A methionine midway along a helical stretch of the Head Tail Connector Protein offers its flexible, nonpolar side chain to a binder, with a second methionine one turn away and charged residues nearby.

The target sequence is: MQDLKISSTFFEEIKNDCGVTWDNEKTNTRINGIVSNAIDEFQEWFGKDVDVEHYGNIRKMFMAYVRYHYYDHGEDFKKNYASDIMNERMKYEVTEYEKSKQANVS

The starting design, a 76-residue minibinder, is: SVKEEAKKAYEEFLELKASGKYNKEEDIKLLLRLMKTGGAYADYVVENGEYTDEAEKKREEILDAIRFLLKVIAQQ

The binder's second and third helices lie against the target's M86, M90 and their neighbors. Every structure and every effect on binding described here is computed from a modelled interface, not measured. Each trial alters the baseline, the best design so far.

The first trial makes Y10->F in the binder's first helix, where the tyrosine has no steady contact with the target. Judged against the baseline, the variant's predicted hold is firmer. The phenylalanine makes no steady contact either, so the interface does not explain the gain; removing the hydroxyl may suit the binder's own packing. F10 joins the baseline.

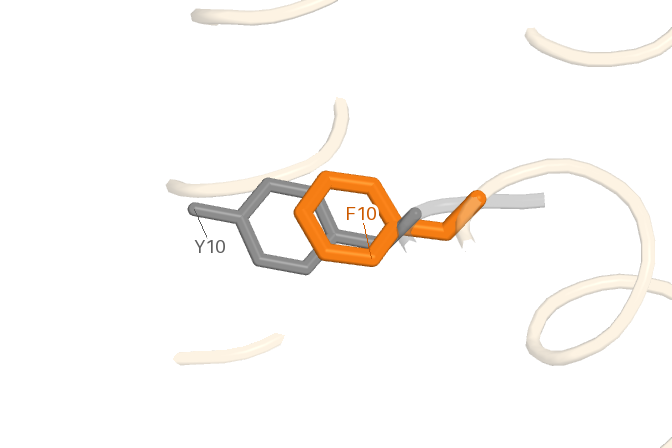
Y10->F, with no target residue close enough to draw; close-ups show old side chains in gray, new ones in orange and target residues in blue. Dashes in these pictures mark polar contacts in a single prediction; the text counts only contacts that most of the models share.

The second trial combines G38->L in helix 2 with R67->E and I73->E in helix 3. G38 grazes the target's M86, R67 forms a salt bridge with E93 while lying near R89, and I73 rests on Y97. Engineered into the baseline, these substitutions greatly loosen predicted binding, and no reliable pose emerges. Crowding at position 38, a negative charge facing E93 and lost nonpolar contact with Y97 are all possible causes. The set is discarded.

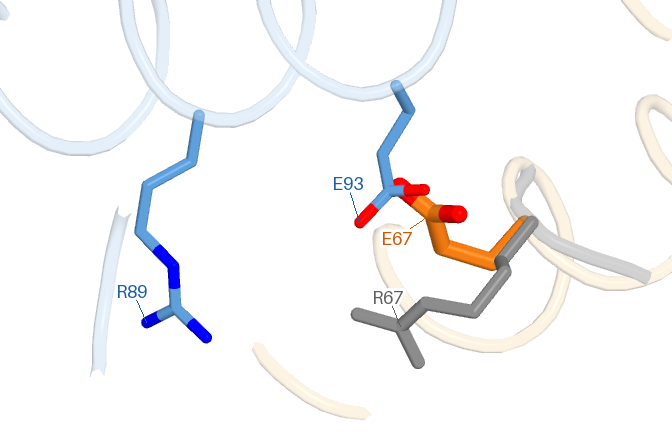
R67->E, laid onto the earlier pose, with the target's R89 and E93.

Next comes M35->L, at a helix 2 methionine that packs against the target's M90 and V94. The computed call is that binding is sharply down, with no dependable placement of the binder. Leucine is also hydrophobic, but it is shorter and branched, so methionine's reach and flexibility probably matter. M35 stays.

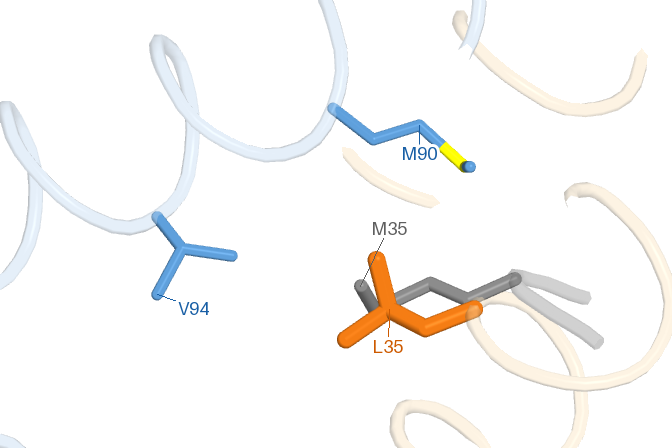
M35->L with the target's M90 and V94.

The fourth trial joins Y51->Q, L63->D and I66->V. The loop residue Y51 lies against the target's K79 and hydrogen-bonds to its backbone. In helix 3, L63 touches M86, R89 and M90, and I66 touches M90. Predicted affinity goes far down, and the pose becomes uncertain. Burying aspartate against methionines is a plausible cost, though no substitution is tested alone. None is kept.

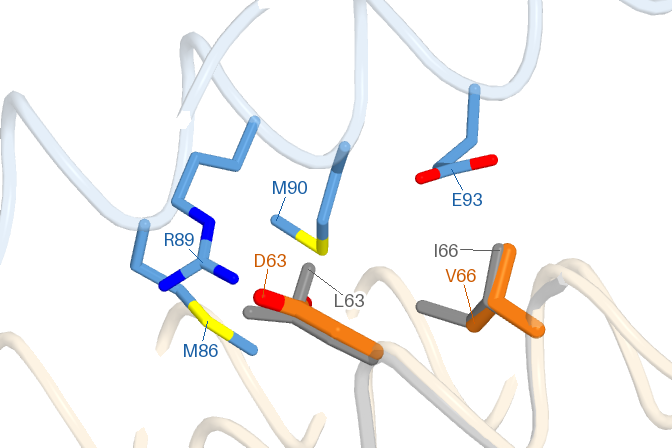
L63->D and I66->V, laid onto the earlier pose, with the target's M86, R89, M90 and E93.

I66->V now appears with V2->L and I62->W. V2, in helix 1, makes no steady target contact, while in helix 3 I62 meets M86 and I66 meets M90. The predicted outcome is a gain in binding. W62 and V66 keep those partners, L2 remains out of contact, and the binder's D43 now hydrogen-bonds to the backbone of the target's S83. Tryptophan's broad ring may cover M86 better, but the credit belongs to the group, and all three enter the baseline.

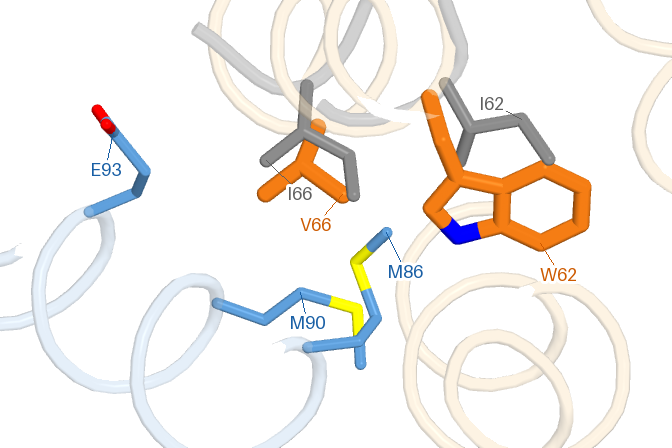
I66->V and I62->W with the target's M86, M90 and E93.

The sixth trial is L70->Y, where the helix 3 leucine nestles against the target's E93, V94 and Y97. The variant's modelled hold is far looser than the baseline's, and its position cannot be trusted. A rigid aromatic ring may not fit the space that leucine fills. L70 is retained.

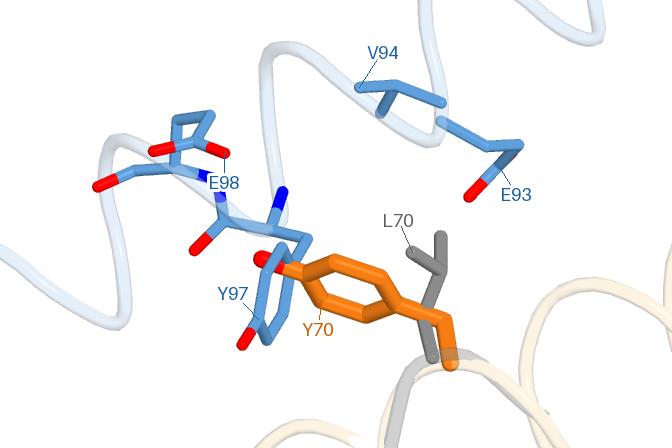
L70->Y, laid onto the earlier pose, with the target's E93, V94, Y97 and E98.

M35->S returns to the binder's contact with M90 and V94. This substitution is predicted to loosen binding severely, leaving no convincing pose. Small, polar serine presumably leaves that nonpolar surface uncovered. Like leucine, it lacks methionine's reach, and it too is dropped.

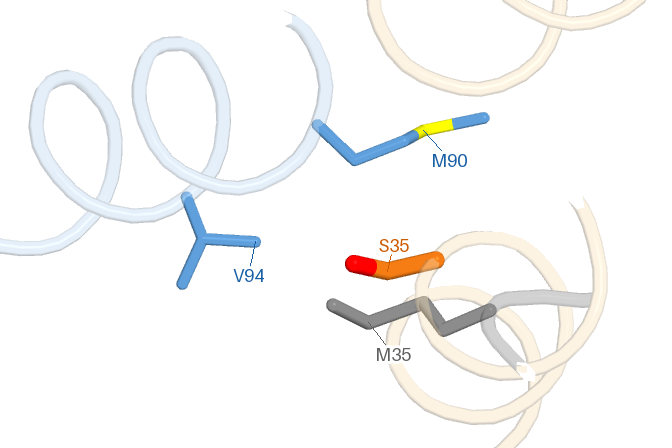
M35->S with the target's M90 and V94.

The eighth trial makes R59->I in helix 3, where the arginine leans on the target's M86. Here the prediction is that binding is up. Isoleucine keeps that contact, and the backbone of the binder's G49 gains a hydrogen bond to K79. A nonpolar side chain likely suits the methionine better, and it also removes a positive charge from the vicinity of the target's R89. I59 is carried forward.

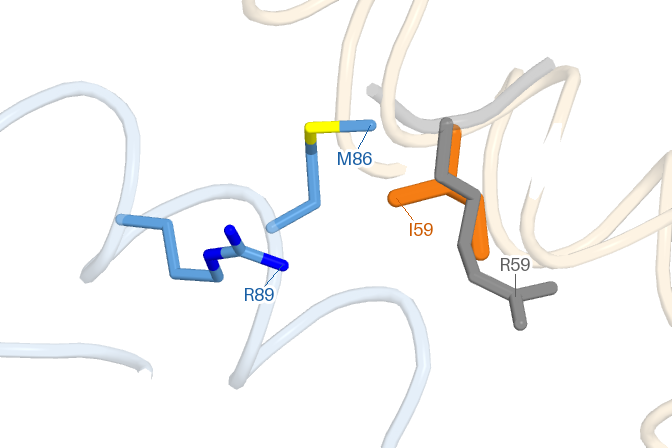
R59->I with the target's M86 and R89.

E26->K reverses a charge in helix 2, at a residue with no steady target contact. Predicted affinity stays about the same. The lysine finds no lasting partner either, which probably explains why the charge matters so little. The baseline keeps E26.

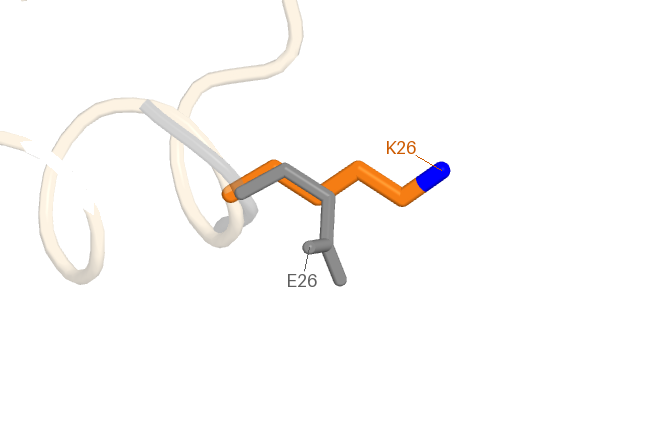
E26->K, with no target residue close enough to draw.

The tenth trial, L63->V, shortens the binder side chain that spans M86, R89 and M90. The expected outcome is a loss of binding. Valine still touches R89 but reaches neither methionine, and D43 loses its contact with S83. Together with the earlier aspartate variant, this suggests that the position needs both length and nonpolar character. L63 stays.

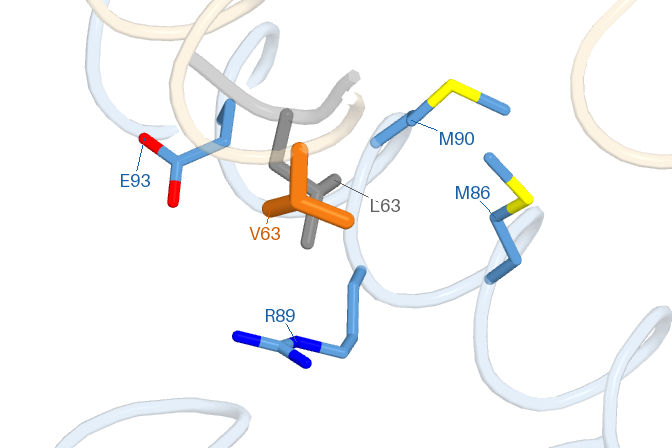
L63->V with the target's M86, R89, M90 and E93.

W62->Y exchanges the binder's aromatic ring on M86 for another. Against the baseline, the predicted hold is much looser. Tyrosine still packs on M86, while helix 2 contacts shift around the target's A82 and S83, so the contacts do not readily explain so large a drop. Since isoleucine also serves here in earlier baselines, the polar hydroxyl may be more at fault than the smaller size. W62 remains.

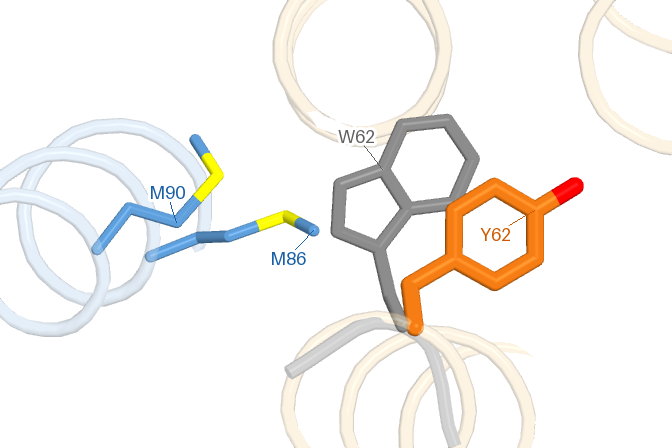
W62->Y with the target's M86 and M90.

The twelfth trial alters helix 2 with G38->V, G39->S and V46->E. Both glycines brush the target's M86 and M90, G39 also skims S83 and N87, and V46 packs on K79 and A82. Together the substitutions greatly loosen modelled binding. V38 now packs on both methionines, S39 makes only glancing contact, and E46 touches N80 and hydrogen-bonds to the backbone of A82 and S83. However, the binder's M35 loses V94, so the added bulk may displace the helix. All three are set aside.

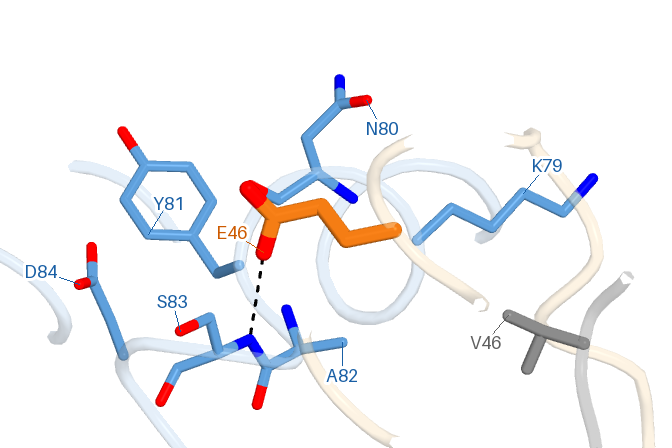
V46->E, with the old binder laid onto the new pose, beside the target's K79, N80, Y81, A82, S83 and D84.

G38->V is then tried alone, at the glycine that skirts M86 and M90. The computed call is that binding is steeply down, and no credible pose is found. Valine by itself is thus enough for a large loss, probably because the helices approach too closely to admit it. G38 is kept.

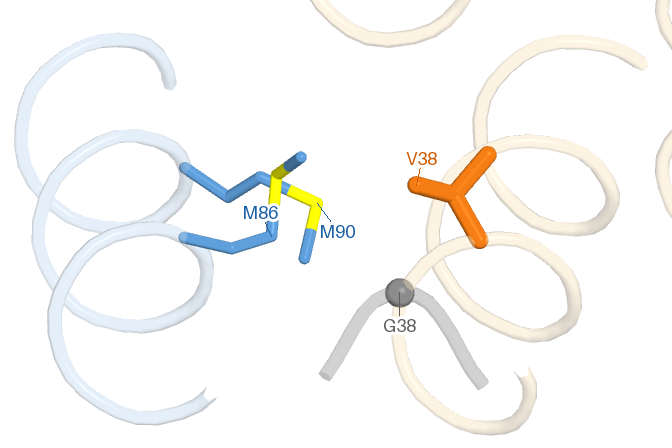
G38->V with the target's M86 and M90.

The fourteenth trial is L70->K, at the leucine that packs on the target's E93 and Y97. Predicted affinity falls a long way, and the binder has no clear placement. Although lysine could in principle pair with E93, this result and the tyrosine one suggest a preference for a compact, nonpolar side chain. The baseline is unchanged.

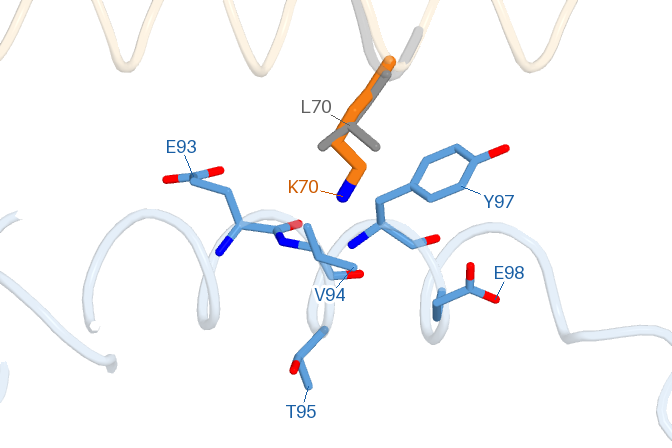
L70->K, laid onto the earlier pose, with the target's E93, V94, T95, Y97 and E98.

G38->M puts a flexible side chain where glycine lightly touches M86 and M90. The predicted outcome is a large loss of binding, without a reliable pose. Every variant carrying leucine, valine or methionine here fares poorly, which points to a lack of room. Glycine stays.

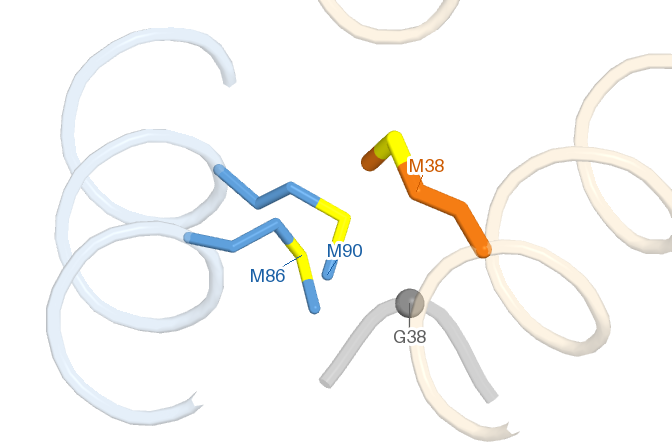
G38->M with the target's M86 and M90.

D43->P replaces the helix 2 aspartate that rests on the target's S83 and hydrogen-bonds to its backbone. The variant's computed hold is looser than the baseline's. Proline packs on A82 and S83 but loses the hydrogen bond. The binder's R67 and L70 also stop packing on E93, although its E56 gains a salt bridge with R89. The missing bond and proline's tendency to distort helices may both contribute, and D43 is retained.

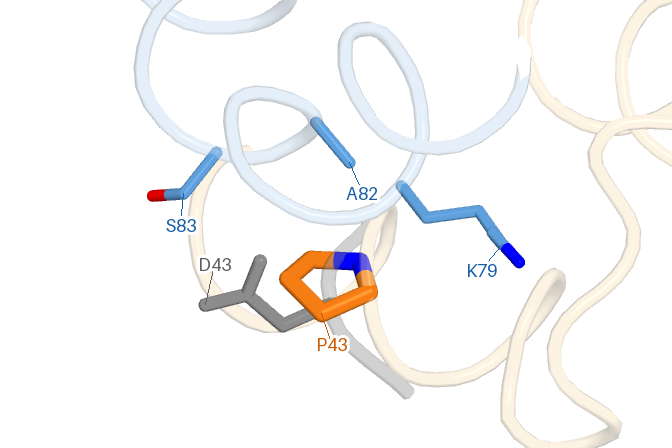
D43->P with the target's K79, A82 and S83.

The best design overall comes from the eighth trial and carries V2->L, Y10->F, R59->I, I62->W and I66->V. Its interface is modelled with confidence, and it is predicted to bind far better than the starting design.

Its sequence is: SLKEEAKKAFEEFLELKASGKYNKEEDIKLLLRLMKTGGAYADYVVENGEYTDEAEKKIEEWLDAVRFLLKVIAQQ

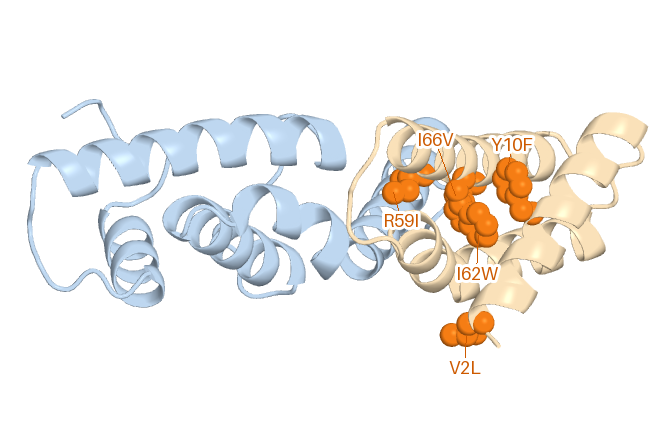
The final complex, with the target in pale blue, the binder in pale orange and side chains that differ from the start as orange spheres.

For this target, the predictions favor close nonpolar packing around M86 and M90. The binder covers M86 with A42, I59, W62 and L63, and M90 with M35, L63 and V66. Position 35 prefers methionine's long, flexible chain, position 62 tryptophan over tyrosine, and position 63 the reach of leucine. Another leucine, at position 70, suits the target's E93 and Y97, and position 38 is best left as glycine.

Polar contacts border this patch. D43 hydrogen-bonds to the backbone of the target's S83 and the backbone of G49 to K79, while E60 and R67 form salt bridges with R89 and E93, though neither bridge is tested alone. The predictions argue against bulk at binder position 38, shorter side chains at 35 and 63, tyrosine at 62, tyrosine or lysine at 70, and proline at 43.